# Reading an antibody interface on the TBC1D2B PH domain

The surface this antibody covers is a patch of strands and loops on the PH domain of human TBC1 domain family member 2B. It includes a loop bearing alanine, leucine and proline, several aromatic side chains, and a scattering of lysines and arginines.

The target sequence: PARLCGYLQKLSGKGPLRGYRSRWFVFDARRCYLYYFKSPQDALPLGHLDIADACFSYQGPDEAAEPGTEPPAHFQVHSAGAVTVLKAPNRQLMTYWLQELQQKRW

The starting binder, an antibody Fv with heavy and light variable domains: VH: EVQLVQSGAEVKKPGASVKVSCKASGYTFTDYSMHWVRQAPGQGLEWIGGIIFFFDHKIYRRKFQGRVTMTADTSTSTVYMELSSLRSEDTAVYYCARNDTTYFDYWGQGTLVTVSS VL: DVQVTQSPSSLSASVGDRVTITCRSSQSLLNDDGKNTLSWYLHKPGKAPQLLIYEASKRASGVPDRFSGSGSGTDFTLTISSLQPEDFATYYCMQGSSNPPTFGQGTKVEIK

The two are predicted to dock like this:
């Protein structure tokens, strides 16, 4: 099976410097960790998200009903008492990530 | 309980190759990446490269690209580092080091590689 | 490459002294989660390096309370509150946020 990895934007920082930053995400199903790196060429990850007991939330298709707007492509990972906001390149890839993370962690 | 045990000292001539081993125990070998760091006499620590097992990726420091090969045998929980075209400045103690996230939590005892004519 | 520079390069101290070592990074080491990706290691000749401090301020397992780390962004400090005979060694900081990982040049702590 294909490894689950790719670029997602991660909402990071605090105060006026808060914003999305591109990160290379790699899922390790054995540890059930979603690691993130600055790039695929980096030897050390910046951190990880524990997916084993994580809850996911995202805006449904009905909530993006304004004409002329793109469906939202961000979702939240609720884990270890923290919330991490991730944004995929488009809604289709967001759905793919959500399906894969929930499927591969069992 | 985590232990990283390295192969013994090596003496090599310029132009030769050396292969150093690092056997891990006390944890699930493929859960952590393994890296190599060296210290030349009178010098500081220098990262050489690493293997990230969970997505089968190898990253080498640019100055060693083309001269270093890192491999692993998961059945024996052993990582190898081979450095070719040795020069006198490659004389150093070579350490394996286990990585979790942004730091190296356990290190091997070191392997002295001496390159002399 | 991200450069990390230690100060001083060496120092002489007596048992019981308070020792401080600084590490300055050429780029901020504060990551997305508000954690500083700087670690400190103790190294004695003939021995494996030993992790002392990770994420700038967290002590590794088994490391005595006399070791503490502080700082954020580009400026970091390792403090040994009361130097012991086993603490005479060379200390290294390392940044782990950017490839390649890089170490400071080291600070040798010698007996006075």
């Amino acid at each position: 099976p294909a490894r689950l990895c790719g670029y997602l934007q991660k909402l990071s920082g605090k105060g006026p410097l808060r914003g999305y930053r591109s990160r290379w995400f790699v899922f390790d199903a054995r540890r059930c960790y979603l690691y993130y790196f600055k790039s695929p060429q980096d030897a050390l990850p910046l951190g990880h998200l524990d997916i084993a007991d994580a809850c996911f939330s995202y805006q449904g298709p009905d909530e993006a009903a304004e004409p002329g707007t793109e469906p939202p492509a961000h979702f939240q990972v609720h884990s270890a008492g923290a919330v991490t906001v991730l944004k995929a390149p488009n809604r289709q890839l967001m759905t793919y990530w959500l399906q894969e993370l929930q499927q591969k962690r069992w | 309980e985590v232990q990283l045990v390295q192969s013994g000292a090596e003496v090599k001539k310029p132009g030769a190759s050396v292969k150093v081993s690092c056997k891990a125990s006390g944890y699930t070998f493929t859960d952590y990446s393994m890296h190599w760091v060296r210290q030349a006499p009178g010098q500081g620590l220098e990262w050489i490269g690493g293997i990230i097992f969970f997505f089968d990726h190898k990253i080498y420091r640019r100055k060693f690209q083309g001269r270093v090969t890192m491999t692993a045998d998961t059945s024996t929980s052993t990582v190898y580092m081979e450095l070719s075209s040795l020069r006198s400045e490659d004389t150093a103690v070579y350490y394996c080091a286990r990585n979790d996230t942004t730091y190296f939590d356990y290190w091997g005892q070191g392997t002295l590689v001496t390159v002399s004519s | 490459d991200v450069q990390v520079t230690q100060s001083p390069s060496s120092l002489s101290a007596s048992v019981g002294d308070r020792v401080t070592i600084t590490c300055r990074s050429s780029q901020s080491l504060l990551n997305d989660d508000g954690k500083n990706t700087l670690s400190w290691y103790l190294h004695k000749p003939g021995k494996a390096p030993q992790l002392l401090i990770y994420e700038a301020s967290k002590r590794a397992s088994g490391v005595p309370d006399r070791f503490s780390g502080s700082g954020s962004g580009t400026d970091f400090t390792l403090t040994i509150s009361s130097l012991q005979p086993e603490d005479f060694a060379t200390y290294y900081c390392m940044q782990g946020s950017s490839n390649p990982p890089t170490f400071g040049q080291g600070t040798k702590v010698e007996i006075k």

Every structure and outcome here is computed, with nothing measured in a laboratory. Numbering runs sequentially along each chain and follows no antibody convention. Binder residues are marked heavy or light, and all others belong to the target. Each step mutates the incumbent, the best design so far, and is judged against it.

## 1. Heavy position 52

Heavy Ile52, in CDR-H2, rests against the target's Ala43. With asparagine in place of heavy Ile52, is the antibody predicted to bind more or less avidly?

Less avidly, it seems, so the starting design remains the incumbent. The variant has no reliable modelled arrangement on the target. One inference is that a polar amide makes a poor partner for alanine's methyl group.

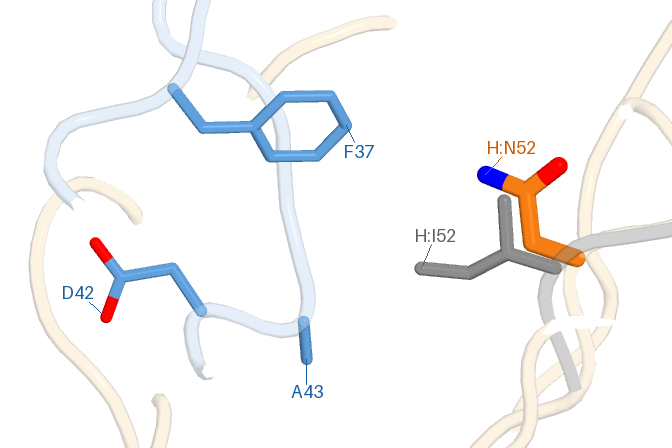
Asparagine in place of heavy Ile52, with the old side chain gray, the new one orange, and target Phe37, Asp42 and Ala43 blue. The close-ups each come from a single predicted structure, whose polar contacts are dashed; only those that persist from model to model count as bonds in the text.

## 2. Light position 37

Light Thr37, in CDR-L1, has no consistent contact with the target. Can you tell whether leucine in place of light Thr37 improves binding?

Yes, predicted binding improves, and this variant becomes the incumbent. The leucine reaches the target's Leu46, probably because its longer hydrocarbon side chain spans a gap that threonine cannot. Elsewhere, light Asn99 gains a hydrogen bond to the Ala43 backbone, while heavy Thr102 eases away from Leu46.

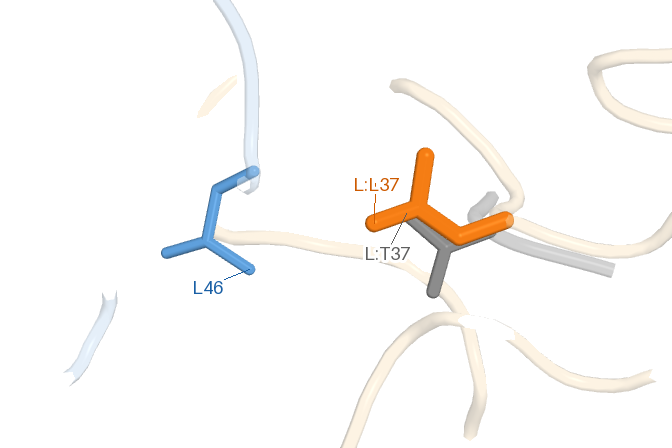
Leucine in place of light Thr37, beside target Leu46.

## 3. Light position 101

Light Pro101, in CDR-L3, lies against the target's Leu44. True or false: a variant with alanine in place of light Pro101 would outperform the incumbent?

False, it is predicted to underperform, and proline stays. Alanine only grazes Leu44, and the bond from light Asn99 to Ala43 disappears. The proline ring may both supply nonpolar surface and hold the loop in shape.

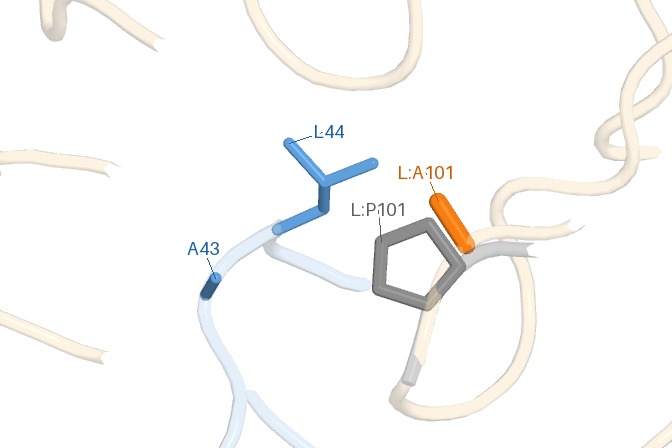
Alanine in place of light Pro101, near target Ala43 and Leu44.

## 4. Heavy positions 100 and 102

In CDR-H3, heavy Asp100 forms a salt bridge with the target's Arg31, while heavy Thr102 skims the stretch from Leu44 to Gly47. How would you rate serine in place of heavy Asp100 together with leucine in place of heavy Thr102?

The pair is predicted to fall far below the incumbent and is dropped. No dependable bound structure emerges. Losing the charge could hurt, as could adding nonpolar bulk, but this step cannot separate the two.

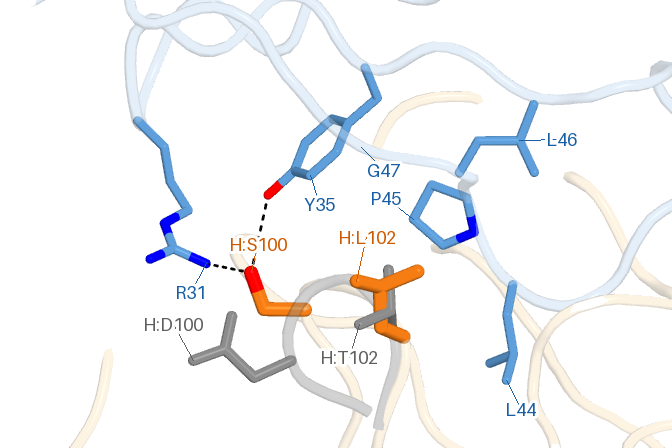
Serine in place of heavy Asp100 and leucine in place of heavy Thr102, with target Arg31, Tyr35, Leu44, Pro45, Leu46 and Gly47.

## 5. Heavy position 101

Heavy Thr101, also in CDR-H3, touches the target's His48. With isoleucine in place of heavy Thr101, should we expect tighter or looser binding?

Tighter, the prediction suggests, and isoleucine is carried forward. It meets Gly47 as well as His48, and heavy Thr102 settles back onto Leu46. Isoleucine keeps threonine's branched shape while offering more hydrocarbon, which likely covers this strand better.

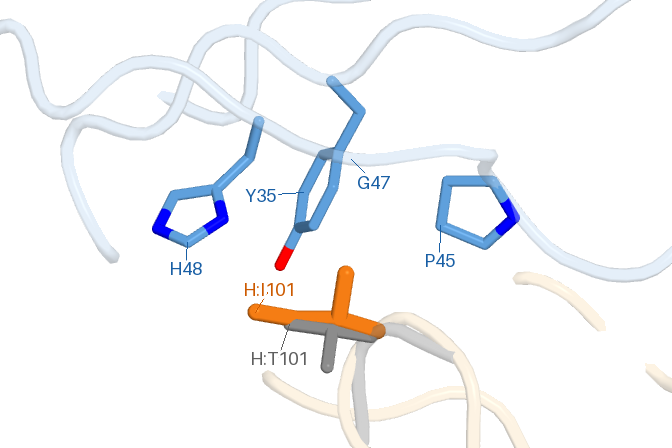
Isoleucine in place of heavy Thr101, with target Tyr35, Pro45, Gly47 and His48.

## 6. Light position 37

Light Leu37 sits against the target's Leu46. Would you say that phenylalanine in place of light Leu37 improves on the incumbent?

No, predicted binding is on a par, so leucine stays. The ring also contacts Leu46, while other interactions trade off: heavy Asp100 gains a hydrogen bond to Tyr35, and light Asn31 loses its bond to the Leu46 backbone. Either hydrophobic side chain apparently has enough reach.

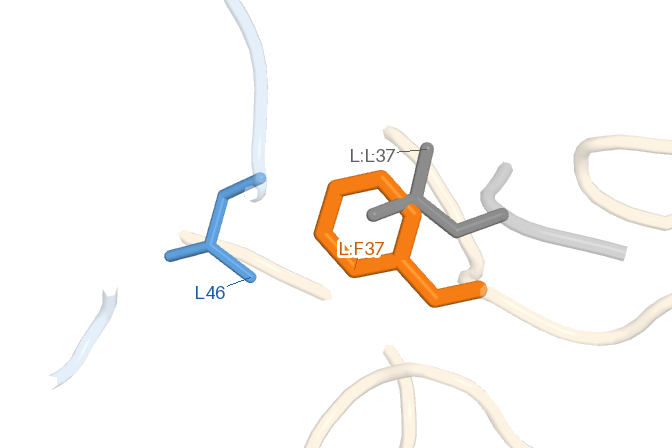
Phenylalanine in place of light Leu37, beside target Leu46.

## 7. Light position 97

Light Ser97, in CDR-L3, hydrogen-bonds through its backbone to the target's Lys38. True or false: aspartate in place of light Ser97 would beat the incumbent?

False, the two tie in the prediction, and the mutation is set aside. Aspartate forms a salt bridge with Lys38, but contacts shift elsewhere, with heavy Ile101 leaving His48. The new attraction may only repay the cost of drawing charged groups out of water.

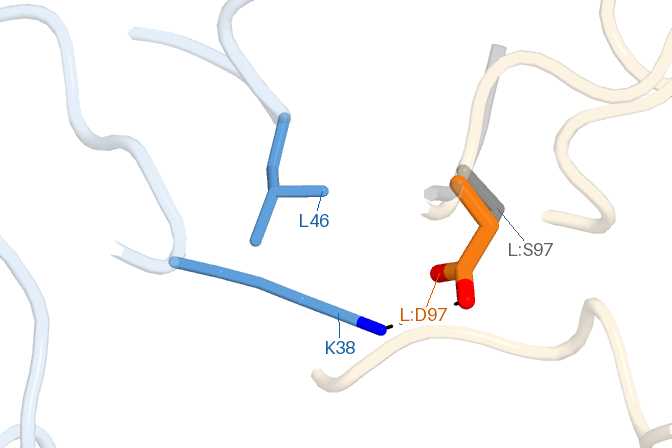
Aspartate in place of light Ser97, with target Lys38 and Leu46.

## 8. Heavy position 102

Heavy Thr102 now leans on the target's Leu46. How do you expect isoleucine in place of heavy Thr102 to compare with the incumbent?

It is predicted to underperform by a wide margin and is not kept. Isoleucine makes only glancing contact with Leu44, Pro45 and Leu46, and neighbouring heavy Ile101 loses Gly47. A larger, wholly nonpolar side chain seems ill suited to this stretch of target backbone.

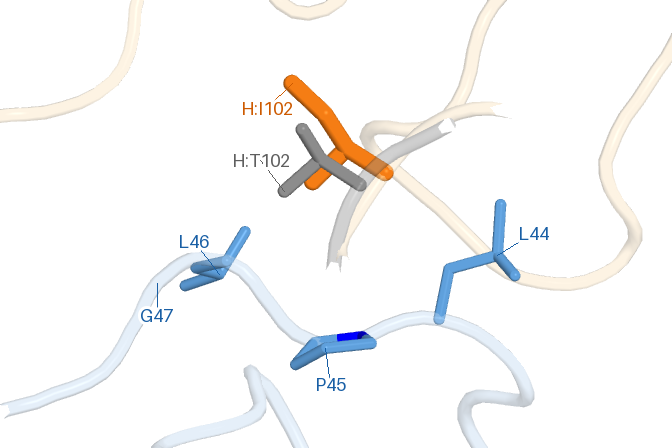
Isoleucine in place of heavy Thr102, with target Leu44, Pro45, Leu46 and Gly47.

## 9. Heavy position 32

Heavy Tyr32, in CDR-H1, lies against the target's Arg31. With leucine in place of heavy Tyr32, does modelled binding grow more or less avid?

Less avid, it appears, so tyrosine remains. Leucine scarcely reaches Arg31, and heavy Ile101 slips off Gly47. A broad aromatic ring probably gives arginine a better resting surface than a shorter, branched side chain does.

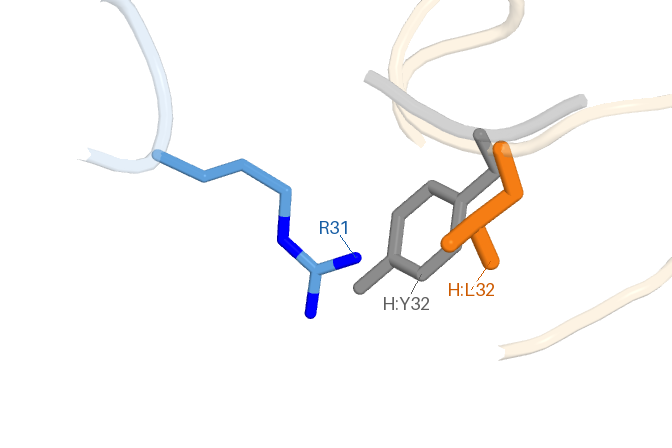
Leucine in place of heavy Tyr32, beside target Arg31.

## 10. Heavy position 99

Heavy Asn99, in CDR-H3, contacts the target's Leu44. Can you tell whether methionine in place of heavy Asn99 improves binding?

No, predicted binding declines sharply, and asparagine stays. Methionine still meets Leu44, but its neighbours rearrange. Heavy His35 loses Ala43, heavy Thr102 loses Leu46, and heavy Ile101 moves from Gly47 to Tyr33 and Tyr35. The longer side chain may disturb the fit around the target loop, even though its chemistry suits leucine.

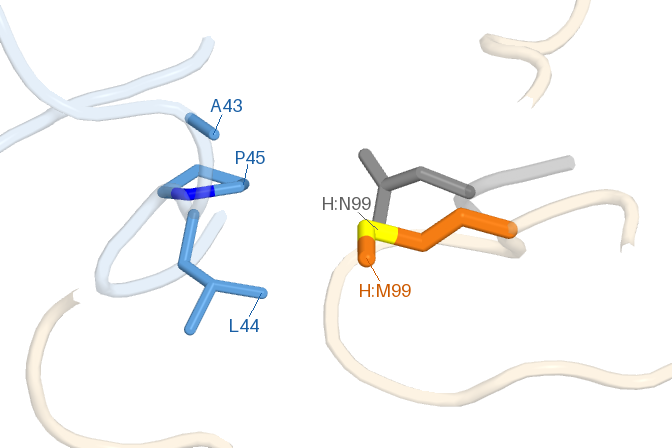
Methionine in place of heavy Asn99, with target Ala43, Leu44 and Pro45.

## 11. Heavy position 30

Heavy Thr30, in CDR-H1, hydrogen-bonds to the target's Arg30 through both backbone and side chain. True or false: lysine in place of heavy Thr30 would outperform the incumbent?

False, the computed result is a tie, and threonine is retained. Lysine brings a positive charge close to Arg30, while heavy Asp56 picks up contact with Arg3. The contacts do not explain why exchanging hydrogen bonds for like charges costs so little.

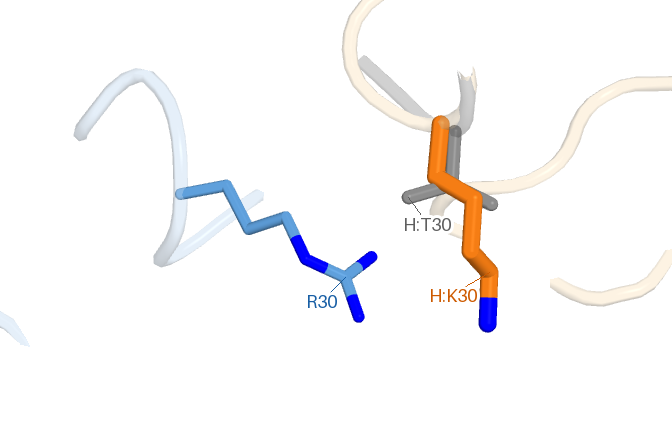
Lysine in place of heavy Thr30, beside target Arg30.

## 12. Heavy position 102

Heavy Thr102 still rests on the target's Leu46. What is your assessment of asparagine in place of heavy Thr102?

It is predicted to outperform the incumbent and takes its place. Asparagine hydrogen-bonds to the backbone of Pro45, and heavy Ile101 exchanges Gly47 for Tyr33 and Tyr35. Read alongside step 8, this suggests that the position rewards a polar group able to pair with the target's backbone.

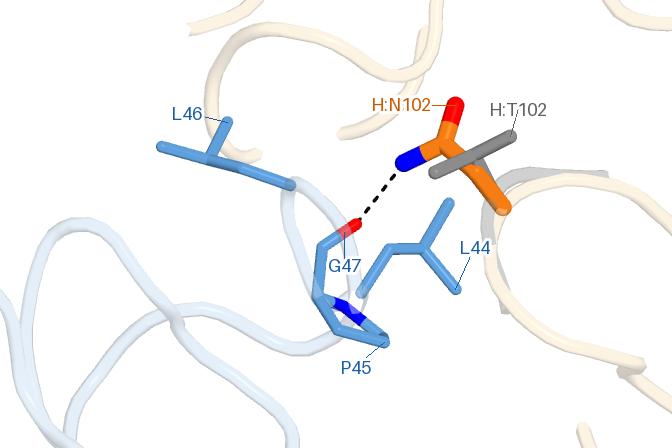
Asparagine in place of heavy Thr102, with target Leu44, Pro45, Leu46 and Gly47.

## 13. Heavy position 99 and light position 31

Heavy Asn99 touches the target's Leu44, and light Asn31, in CDR-L1, hydrogen-bonds to the Leu46 backbone. With phenylalanine in place of heavy Asn99 and glutamine in place of light Asn31, does the antibody bind more or less avidly?

Far less avidly, according to the prediction, and neither mutation is kept. The antibody cannot be placed on the target with confidence. Crowding at heavy position 99 would agree with step 10, but the longer glutamine could also spoil the backbone bond.

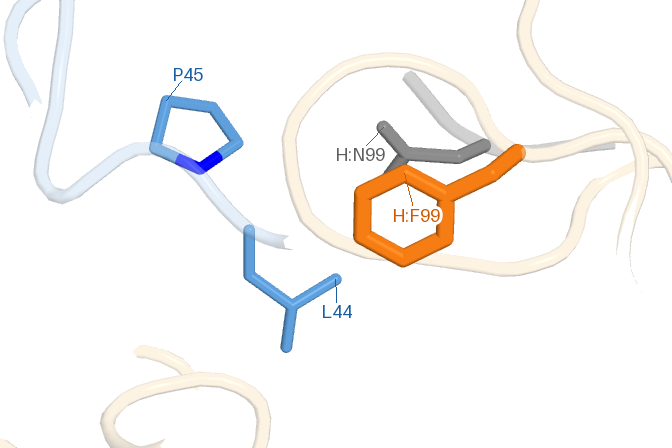
Phenylalanine in place of heavy Asn99, with target Leu44 and Pro45.

## 14. Heavy position 101

Heavy Ile101 now nestles against the target's Tyr33, Tyr35 and His48. Would you say that alanine in place of heavy Ile101 improves binding?

No, computed binding falls steeply, so isoleucine stays. Alanine loses those partners and merely brushes Leu44 and Pro45, while heavy Asn102 loses its bond to the target backbone. With isoleucine ahead of both threonine and alanine, hydrophobic bulk seems to be what this position needs.

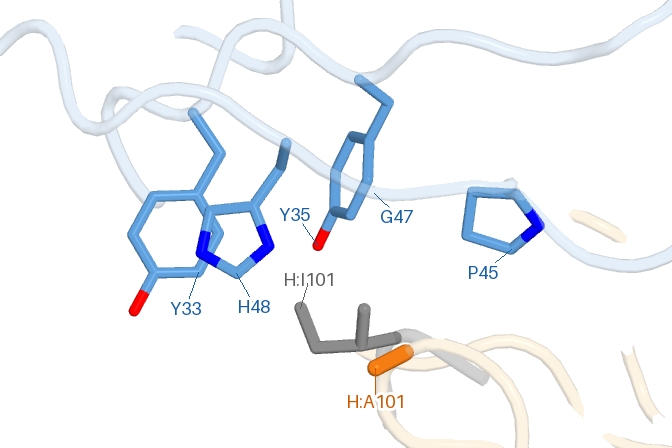
Alanine in place of heavy Ile101, with target Tyr33, Tyr35, Pro45, Gly47 and His48.

## 15. Heavy position 35

Heavy His35, in CDR-H1, sits against the target's Ala43. True or false: leucine in place of heavy His35 would do better than the incumbent?

False, it is expected to do worse, and histidine remains. Leucine gives up Ala43 for a faint touch on Leu44, and the bonds from heavy His57 to Pro40 and heavy Asn102 to Pro45 are lost. Histidine's flat, polar ring may help seat the whole target loop.

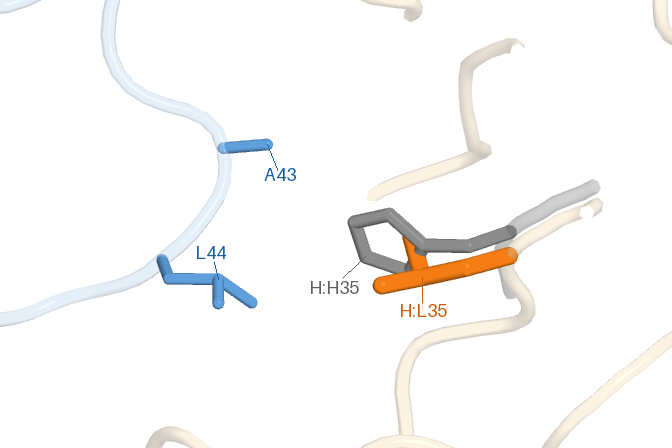
Leucine in place of heavy His35, near target Ala43 and Leu44.

## 16. Heavy position 55 and light position 97

Heavy Phe55, in CDR-H2, contacts the target's Val26 and Phe37, while the backbone of light Ser97 bonds to Lys38. How would you judge alanine in place of heavy Phe55 combined with threonine in place of light Ser97?

The pair is predicted to surpass the incumbent, and both are carried forward. Alanine still touches Val26, and threonine preserves the backbone bond. Heavy Asn102 gains contact with Leu44, while heavy Thr30 loses a hydrogen bond to Arg30. These changes offer no clear explanation, and neither mutation can take the credit alone.

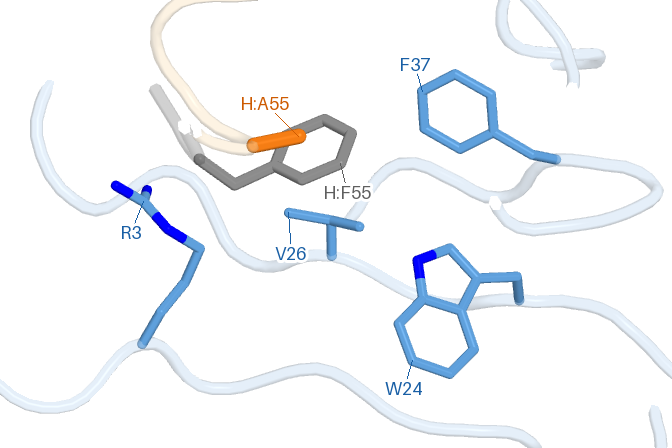
Alanine in place of heavy Phe55, with target Arg3, Trp24, Val26 and Phe37.

## 17. Light position 33

Light Asp33, in CDR-L1, forms a salt bridge with the target's Lys10 and a hydrogen bond with Tyr36. With threonine in place of light Asp33, is predicted binding stronger or weaker?

Weaker, it seems, so aspartate stays. Threonine hardly engages either partner, and heavy Asn102 loses its hold on Leu44 and Pro45. A carboxylate probably serves the lysine and tyrosine together in a way that a neutral hydroxyl cannot.

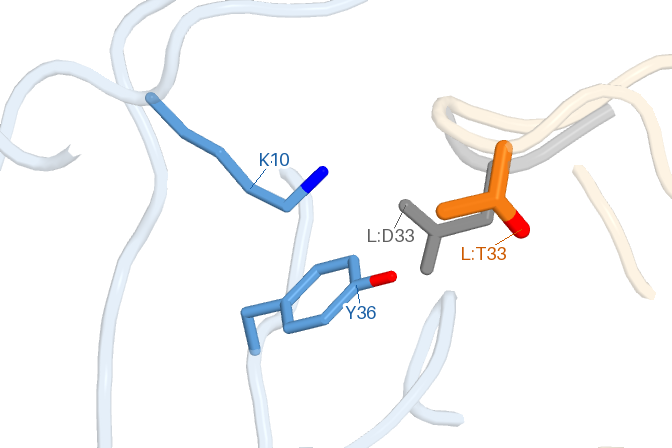
Threonine in place of light Asp33, with target Lys10 and Tyr36.

## What this target wants from a binder

The best design overall is the incumbent from step 16, which ranks far above the start and has a confidently predicted interface. It differs from the start in carrying heavy Ala55, heavy Ile101, heavy Asn102, light Leu37 and light Thr97.

Its sequence: VH: EVQLVQSGAEVKKPGASVKVSCKASGYTFTDYSMHWVRQAPGQGLEWIGGIIFFADHKIYRRKFQGRVTMTADTSTSTVYMELSSLRSEDTAVYYCARNDINYFDYWGQGTLVTVSS VL: DVQVTQSPSSLSASVGDRVTITCRSSQSLLNDDGKNLLSWYLHKPGKAPQLLIYEASKRASGVPDRFSGSGSGTDFTLTISSLQPEDFATYYCMQGTSNPPTFGQGTKVEIK

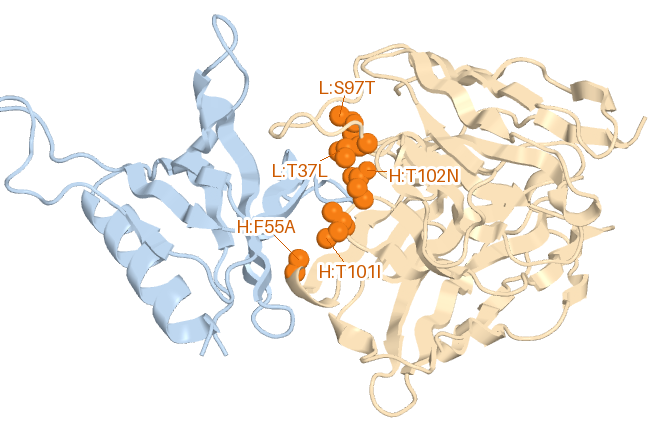
The whole final complex, with the target pale blue, the binder pale orange, and side chains that differ from the start as orange spheres.

The predictions favor a close fit around the target's stretch from Ala43 to Leu46. Heavy His35 and nonpolar heavy Ile52 meet Ala43, compact heavy Asn99 and the ring of light Pro101 meet Leu44, and either leucine or phenylalanine at light position 37 reaches Leu46. Heavy Trp47 and heavy Phe104 also line this stretch, and heavy Phe54 covers the nearby strands, though no step tests them.

In CDR-H3, adjacent positions favor opposite chemistry. Heavy position 101 does best with a sizeable hydrophobic side chain against Tyr33, Tyr35 and His48, and heavy position 102 with a small amide that bonds to the Pro45 backbone.

Around this core, the modelled interface pairs the target's positive charges with acids: light Asp33 with Lys10, light Asp32 with Lys10 and Arg23, heavy Asp31 with Arg30, and heavy Asp100 with Arg31, which also favors the aromatic ring of heavy Tyr32. An added salt bridge to Lys38 brings no clear gain, and heavy position 30 tolerates lysine.

The predictions argue against nonpolar bulk at heavy positions 99 and 102, against shrinking position 101 of either chain, and against a polar amide at heavy position 52. They likewise discourage trading the rings of heavy Tyr32 or heavy His35 for leucine, or removing the negative charge at light position 33.